# Shaping a minibinder for ribosomal protein eL31

The target, large ribosomal subunit protein eL31: MPENNQKVEPKEEEVKIRELTINIRDKVLKAPLNRRAKKAIKSLRETIERIIKGKKVKISARLNEFVWSRGIKKPPTKISVKIIEKENEAYVDINK

The starting binder, 63 residues long: MREQLERIARRIIEDFPDYSPDEKLDIFSDFYDLLVENMEMSEEERRRLSRAFEEVARELENQ

Modelled complex:
């Protein structure tokens, strides 16, 4: 069996998981109808970046489509997410 | 990936029936840019996504 020890991986990445519900309604409503789905994703990413300071936030393809598929003029504005925090980045997926 | 692009293109057609092809392509490009910006992909995956985007965009333009 392969074994894991500190010599092989001396710097192990810490992974932290958070589950949050994020409300972006006020930000989304400021955008014109044809830009609301784009605004929703950008507002979601920006909000999470403020929460997780110092890490680059990546939105999963599944979450991206979830936001866009509900209607581009009326994206979801209250979104439950699962955030997987790594050393230098955070990965965000829908929490359903 | 191609199926996701096709689903979003259909949503654009449904939501913006009176938009010109160029206006619909602008919206579709917004979605594509978000995918590229937010995903980790191999070079091969990125090339497949880019090709699929151009194919679906062409279909959207011919509406």
């Amino acid at each position: 069996m392969p074994e894991n020890n500190q010599k092989v991986e001396p710097k192990e990445e810490e992974v932290k998981i958070r589950e949050l519900t994020i409300n972006i309604r006020d930000k989304v409503l400021k955008a014109p109808l044809n830009r609301r789905a784009k605004k929703a994703i950008k507002s979601l990413r920006e909000t999470i970046e403020r929460i997780i300071k110092g890490k680059k936030v990546k939105i999963s393809a599944r979450l991206n489509e979830f936001v866009w598929s509900r209607g581009i003029k009326k994206p979801p504005t209250k979104i439950s997410v699962k955030i997987i925090e790594k050393e230098n980045e955070a990965y965000v997926d829908i929490n359903k | 990936m191609r199926e996701q692009l096709e689903r979003i293109a259909r949503r654009i057609i449904e939501d913006f029936p009176d938009y010109s092809p160029d206006e619909k392509l602008d919206i579709f490009s917004d979605f594509y840019d978000l995918l590229v910006e937010n995903m980790e992909m191999s070079e091969e995956e990125r090339r497949r996504l880019s090709r699929a985007f151009e194919e679906v965009a062409r279909e959207l333009e011919n509406q």

The site centers on the target's helical Trp68 and nearby Ala61, Asn64 and Glu65. On one side lie target loops bearing Asn34, Ile72 and Lys73; on the other are Ile41, Arg45 and a strand containing Lys58 and Ile59. The binder covers this surface with its first two helices and adjoining loops.

All structures and binding effects here are computed, not measured. Each round mutates the parent, meaning the best design so far.

## The helices across the site

Problem: What do Ile27Leu and Asn38Glu do in the binder's second helix?

Solution: They are predicted to be very damaging. In the parent, Ile27 rests against target Asn34, Trp68 and Ile72, while Asn38 hydrogen-bonds to target Arg45 and the Ile59 backbone. Glutamate lacks asparagine's donor group, which may matter, but the variant cannot be placed reliably.

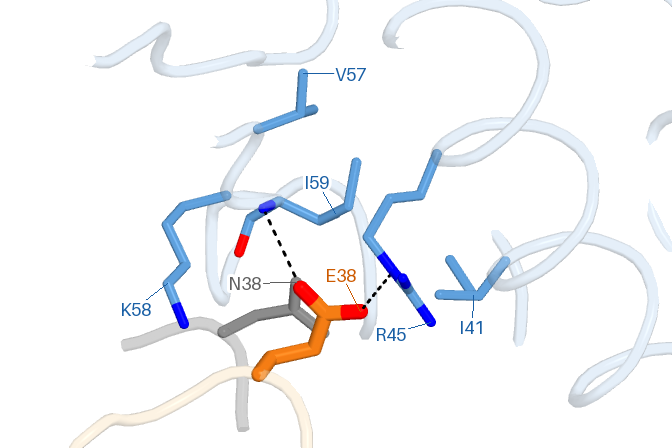
Asn38Glu near target Arg45 and Ile59, with the old side chain gray, the new one orange and target residues blue. Each close-up shows one of several predicted models, with close polar atoms joined by dashes; some don't hold up in repeat predictions, and the text doesn't count them.

Problem: How does Asp15Glu, in the first helix, fare with Ile27Lys?

Solution: Predicted affinity is far lower. The parent's Asp15 hydrogen-bonds to the target's Ile72 backbone. No dependable arrangement emerges for the variant; a charge in Ile27's largely nonpolar surroundings is one plausible cause.

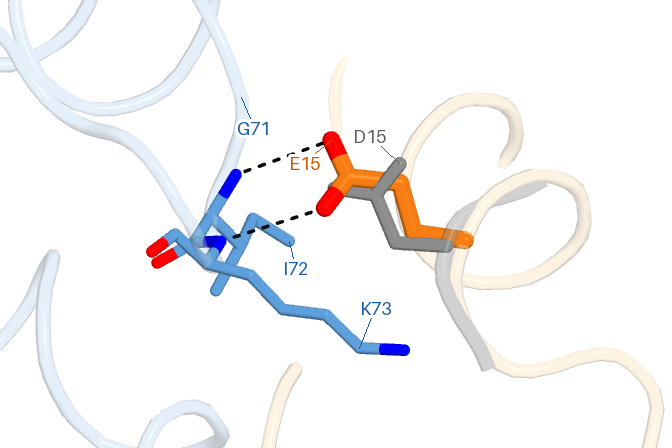
Asp15Glu beside target Gly71, Ile72 and Lys73.

Problem: What if the second helix gains rings through Leu35Tyr and Glu37Phe?

Solution: The calculation strongly disfavors them. Phe37 lies against target Arg45 but cannot keep glutamate's salt bridge to it. Tyr35 only grazes target Ala61, where leucine sat snugly, and binder Leu34 loses target Trp68, suggesting that the helix seats less well.

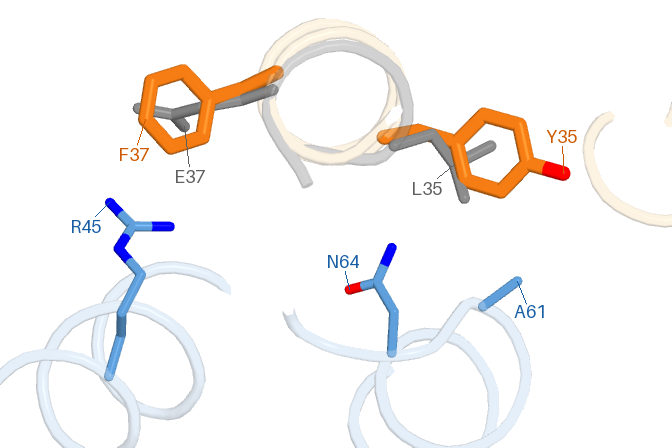
Glu37Phe and Leu35Tyr with target Arg45, Ala61 and Asn64.

Problem: What follows from Asp15Ala with Leu34Phe?

Solution: The pair is predicted to impair binding severely, and its placement is uncertain. Alanine cannot make Asp15's side-chain hydrogen bond, and phenylalanine may crowd the space Leu34 fills among target Lys38, Ile41 and Trp68.

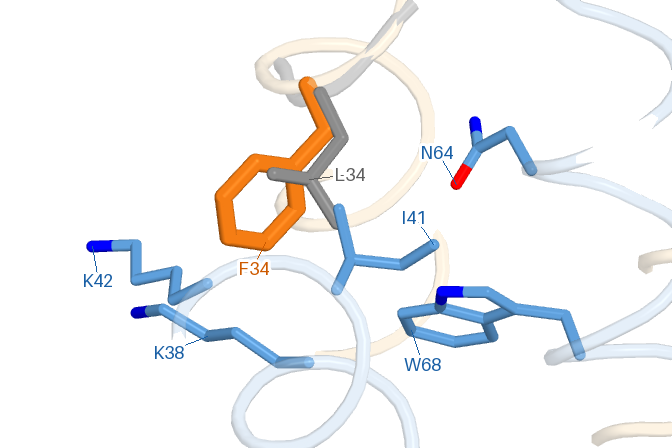
Leu34Phe, overlaid on the parent's pose, among target Lys38, Ile41 and Trp68.

Problem: How do Arg7Lys and Phe31Leu, one on each helix, affect the interface?

Solution: They are computed to be highly unfavorable. Lys7 preserves the salt bridge to target Glu65, but Leu31 meets target Ile72 instead of Asn64 and Trp68. Binder Ile27 also leaves that tryptophan, so poorer central packing is a likely explanation.

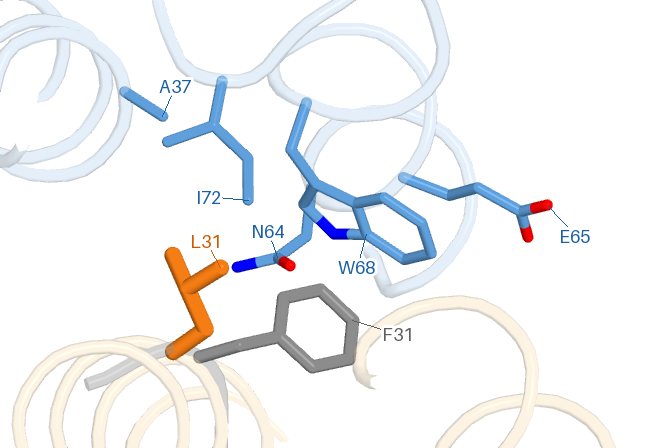
Phe31Leu near target Asn64, Trp68 and Ile72.

Problem: What happens with Gln4Arg and Glu37Trp?

Solution: Predicted affinity drops sharply. The parent's Gln4 hydrogen-bonds to target Glu65 and the Ala61 backbone, and its Glu37 pairs with target Arg45. Tryptophan removes that charge pairing, though without a trustworthy pose the cause stays open.

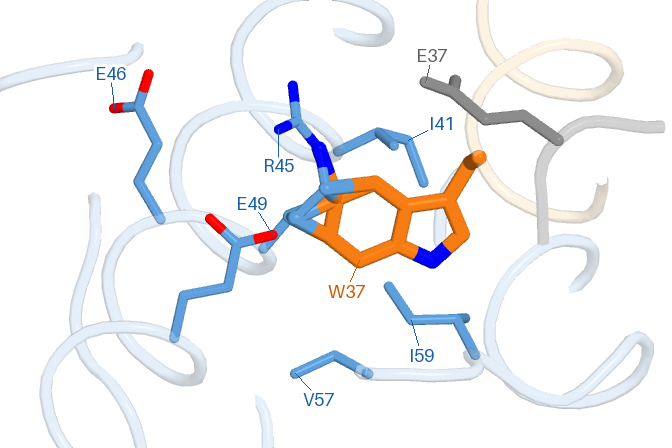
Glu37Trp near target Ile41, Arg45 and Glu49.

## The second helix and the target's strand

Problem: What comes of Leu34Thr with Glu40Asp, in the loop after the second helix?

Solution: The pair is predicted to be advantageous, and this design becomes the parent. Thr34 keeps leucine's contact with target Ile41 and adds hydrogen bonds to Asn64 and Trp68, so a small hydroxyl-bearing residue seems to suit this partly polar spot. Asp40 gains a salt bridge to target Lys58 while remaining near the like-charged Glu89. Either mutation could be responsible.

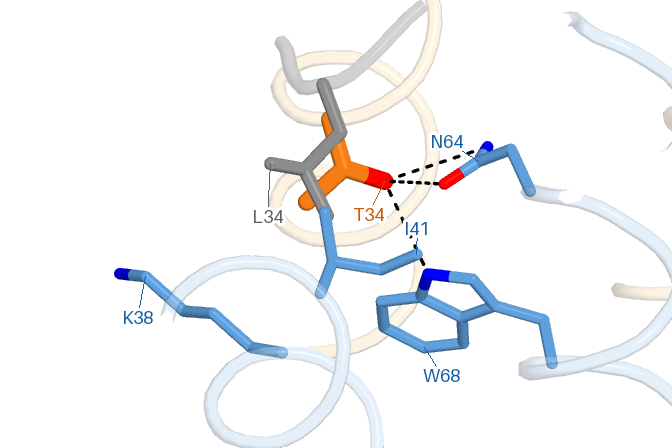
Leu34Thr among target Ile41, Asn64 and Trp68.

Problem: How does Gln4Arg fare alongside Asn38Thr?

Solution: Predicted affinity is higher, and both mutations are carried forward. Arg4 turns a hydrogen bond with target Glu65 into a salt bridge and leans on Ala61. Thr38 gives up asparagine's bond to target Arg45 but pairs backbone to backbone with Ile59. Arginine at position 4 is therefore acceptable in this setting, although its own contribution is not isolated.

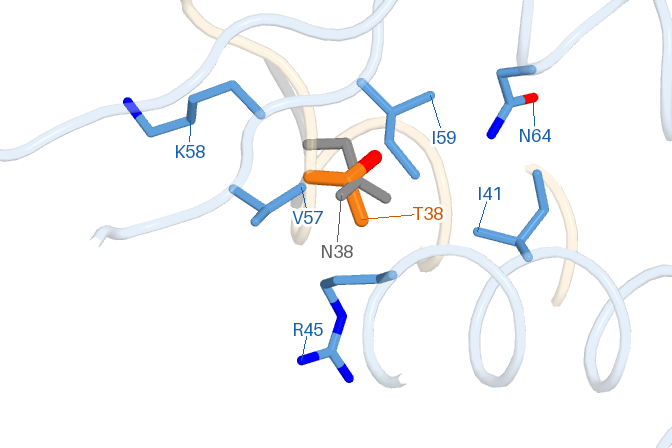
Asn38Thr with target Arg45, Ile59 and Asn64.

## Around target Glu65 and Trp68

Problem: What do Arg4His and the second-helix mutation Phe28Leu do?

Solution: They are strongly disfavored by the calculation. His4 offers target Glu65 a hydrogen bond in place of the salt bridge, and binder Ile27 loses target Trp68. Neither residue at position 28 consistently touches the target, so any effect there may act through the binder's fold.

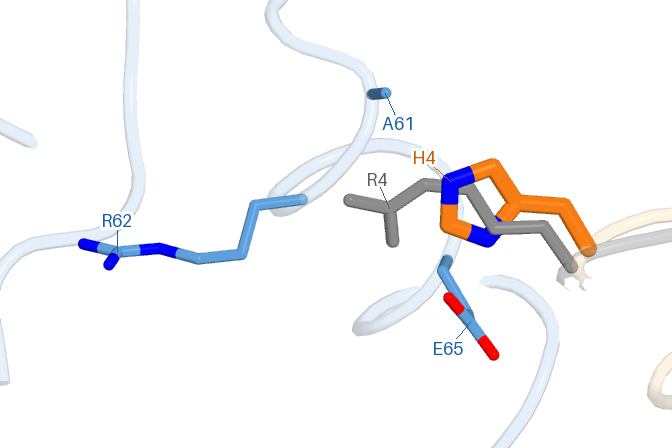
Arg4His near target Ala61, Arg62 and Glu65.

Problem: What if Arg7Ala accompanies Ile27Leu?

Solution: This is predicted to be very damaging. Ala7 cannot keep the salt bridge to target Glu65, and Leu27 trades target Trp68 and Ile72 for Asn34. Leucine matches isoleucine in size but branches differently, which may spoil the fit. A new bridge from binder Asp26 to target Arg35 does not compensate.

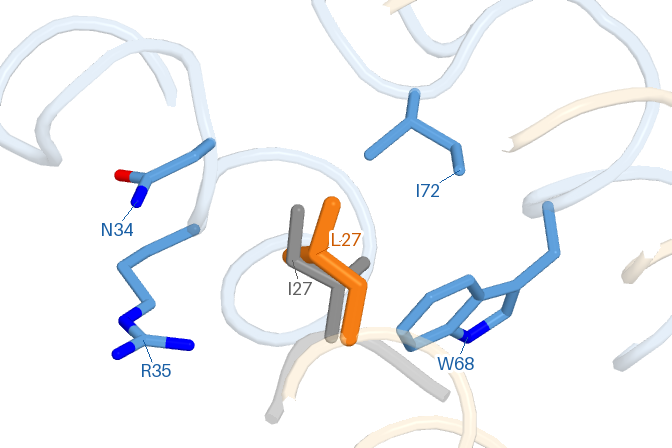
Ile27Leu among target Asn34, Trp68 and Ile72.

Problem: How do Arg4Lys and Phe31Tyr compare with the parent?

Solution: Predicted affinity is lower. Lys4 keeps the positive charge yet scarcely reaches target Ala61 and Glu65, losing arginine's salt bridge. Tyr31 sits against target Trp68 as phenylalanine does, so any cost of its hydroxyl is not apparent from the contacts.

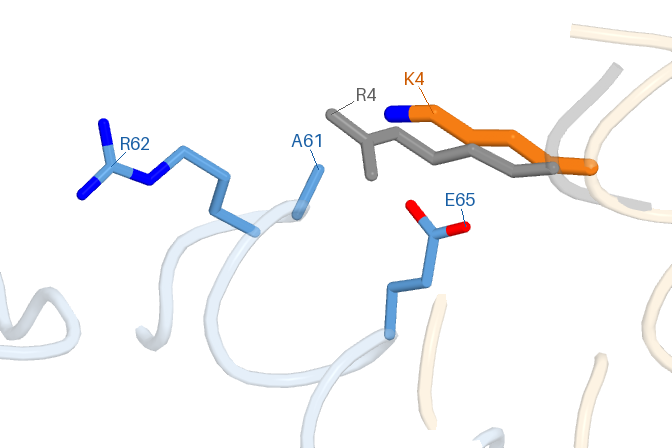
Arg4Lys beside target Ala61 and Glu65.

## The target's loops and the flanks of the site

Problem: What results from Phe16Tyr, in the loop after the first helix, with Leu35Gln?

Solution: The combination is computed to be highly unfavorable. Tyr16 retains its packing and adds hydrogen bonds to the target backbone at Leu33 and Asn34. Gln35 replaces leucine's packing against target Asn64 with hydrogen bonds to Asn64 and Glu65, while binder Arg7 loses its salt bridge. The new bonds may not repay the cost of taking polar groups out of water.

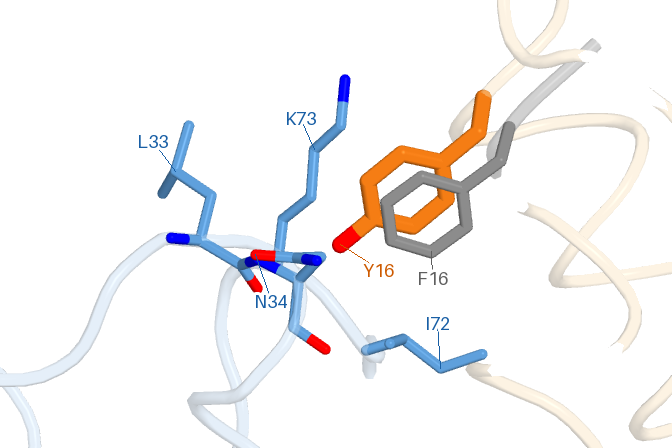
Phe16Tyr with target Leu33, Asn34, Ile72 and Lys73.

Problem: What about the neighboring mutations Asp15Asn and Phe16Met?

Solution: They are predicted to impair binding greatly, leaving no reliable model of the complex. The parent holds target Ile72 and Lys73 through Asp15's hydrogen bonds and Phe16's ring. Removing both the charge and the ring may loosen that hold.

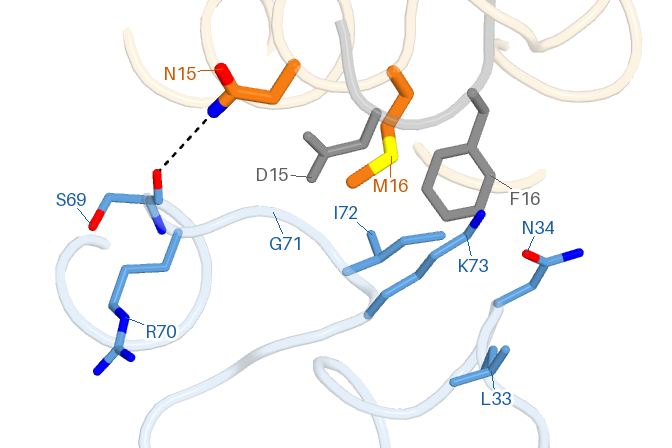
Phe16Met and Asp15Asn near target Asn34, Ile72 and Lys73.

Problem: How does Arg4His fare with Asp15Ile?

Solution: Predicted affinity is much lower. His4 again replaces the salt bridge to target Glu65 with a hydrogen bond. Ile15 lies against target Ile72 and Lys73, but its hydrocarbon side chain cannot bond to the Ile72 backbone as aspartate does. Both losses may contribute.

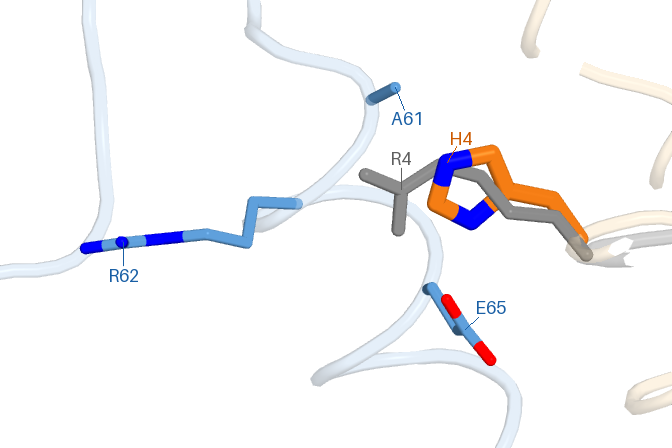
Arg4His with target Ala61 and Glu65.

Problem: What happens when Thr34Phe and Thr38Tyr enlarge the second helix's threonines?

Solution: The calculation disfavors this heavily and yields no convincing pose. In the parent, Thr34 hydrogen-bonds to target Asn64 and Trp68, and Thr38 sits against target Ile59. Large rings probably obstruct so close an approach.

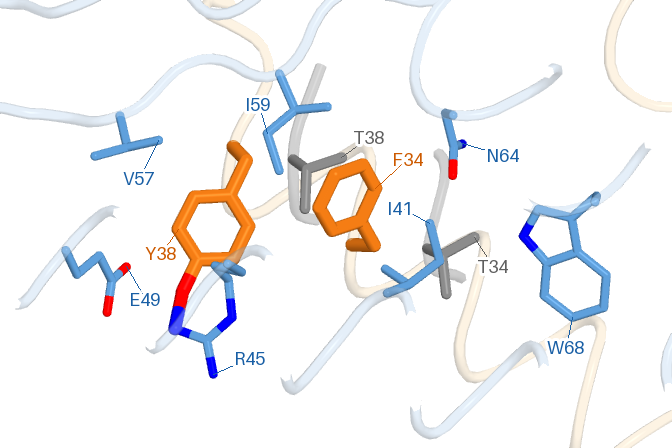
Thr38Tyr and Thr34Phe among target Ile41, Ile59, Asn64 and Trp68.

Problem: What is the effect of Arg4Ser with Phe28Leu?

Solution: It is predicted to be severely damaging. Ser4 hydrogen-bonds to target Glu65 without arginine's packing or charge, and position 28 still makes no lasting target contact. Binder Arg7 loses its salt bridge and Asp15 its bond to target Ile72, suggesting a shift of the first helix.

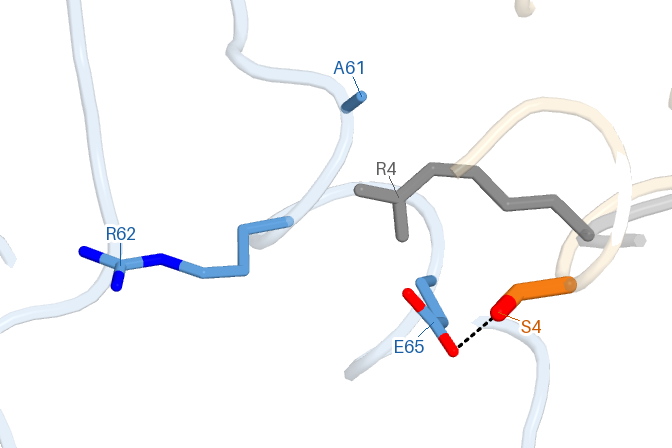
Arg4Ser near target Ala61 and Glu65.

Problem: What do Arg4Met and Asp15Glu do at opposite ends of the first helix?

Solution: They are predicted to improve binding, and both enter the parent. Met4 keeps the packing against target Ala61 and Glu65 without a salt bridge. The longer Glu15 retains aspartate's bonds, adds one to the target's Lys73 backbone and rests against Gly71 and Ile72. Its reach may help, though the credit cannot be divided. The earlier loss with Asp15Glu thus more likely reflects Ile27Lys or the different parent.

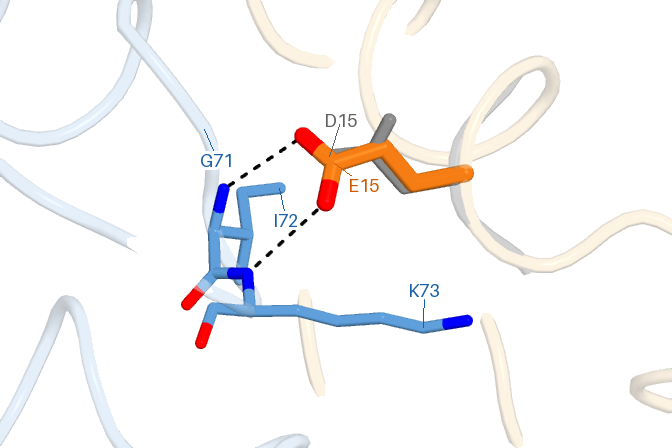
Asp15Glu with target Gly71, Ile72 and Lys73.

Problem: How do Met4Tyr and Phe31Tyr fare together?

Solution: They are computed to be unfavorable. Tyr4 still meets target Ala61 and Glu65, and Tyr31 still meets target Trp68, so the contacts do not explain the decline.

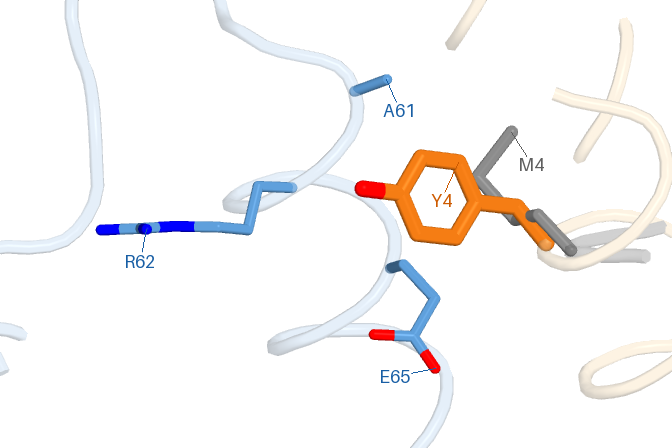
Met4Tyr near target Ala61, Arg62 and Glu65.

## The whole interface

The best design carries Gln4Met, Asp15Glu, Leu34Thr, Asn38Thr and Glu40Asp. Its predicted affinity is far higher than the starting binder's, and its interface is modelled with confidence.

Its sequence: MREMLERIARRIIEEFPDYSPDEKLDIFSDFYDTLVETMDMSEEERRRLSRAFEEVARELENQ

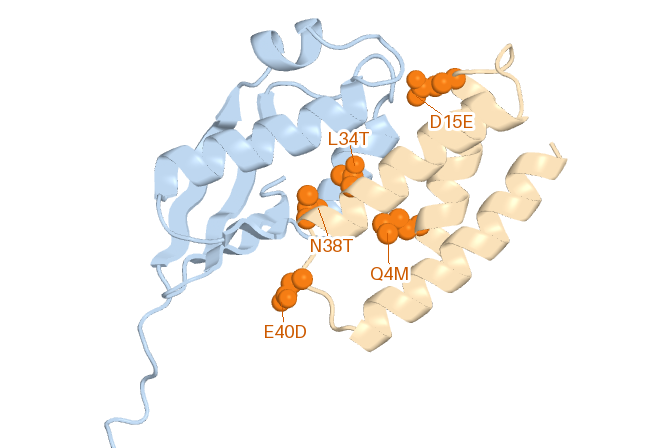
The final complex, with the target pale blue, the binder pale orange and side chains that differ from the start as orange spheres.

Because mutations come in pairs, preferences at single positions are inferences. The predictions favor a nonpolar center, with binder Ile8 and Phe31 on target Trp68, and binder Ile12, Phe16 and Ile27 on target Ile72. Complementary charges border it: binder Arg7 pairs with target Glu65, and the unvaried Asp30 with target Arg35 and Lys38.

On the first helix, the favored designs have an acidic residue at position 15, glutamate in the best, bonding to the target's loop backbone. At position 4 they have methionine or arginine, long flexible chains that lie along target Ala61 and Glu65.

On the second helix, the predictions favor small threonines at positions 34 and 38. In the final model, Thr34 touches target Ile41 without its earlier hydrogen bonds, while Thr38 bonds to target Asn64 and pairs its backbone with Ile59. Just beyond, binder Asp40 rests against target Lys58 and Tyr91.

The predictions disfavor designs that put rings at binder positions 34, 35, 37 or 38, remove the acid at 15, or replace Phe16, Ile27, Phe28 or Phe31, even with similar residues. Extra hydrogen bonds alone do not ensure higher predicted affinity, particularly when existing packing and salt bridges are disturbed.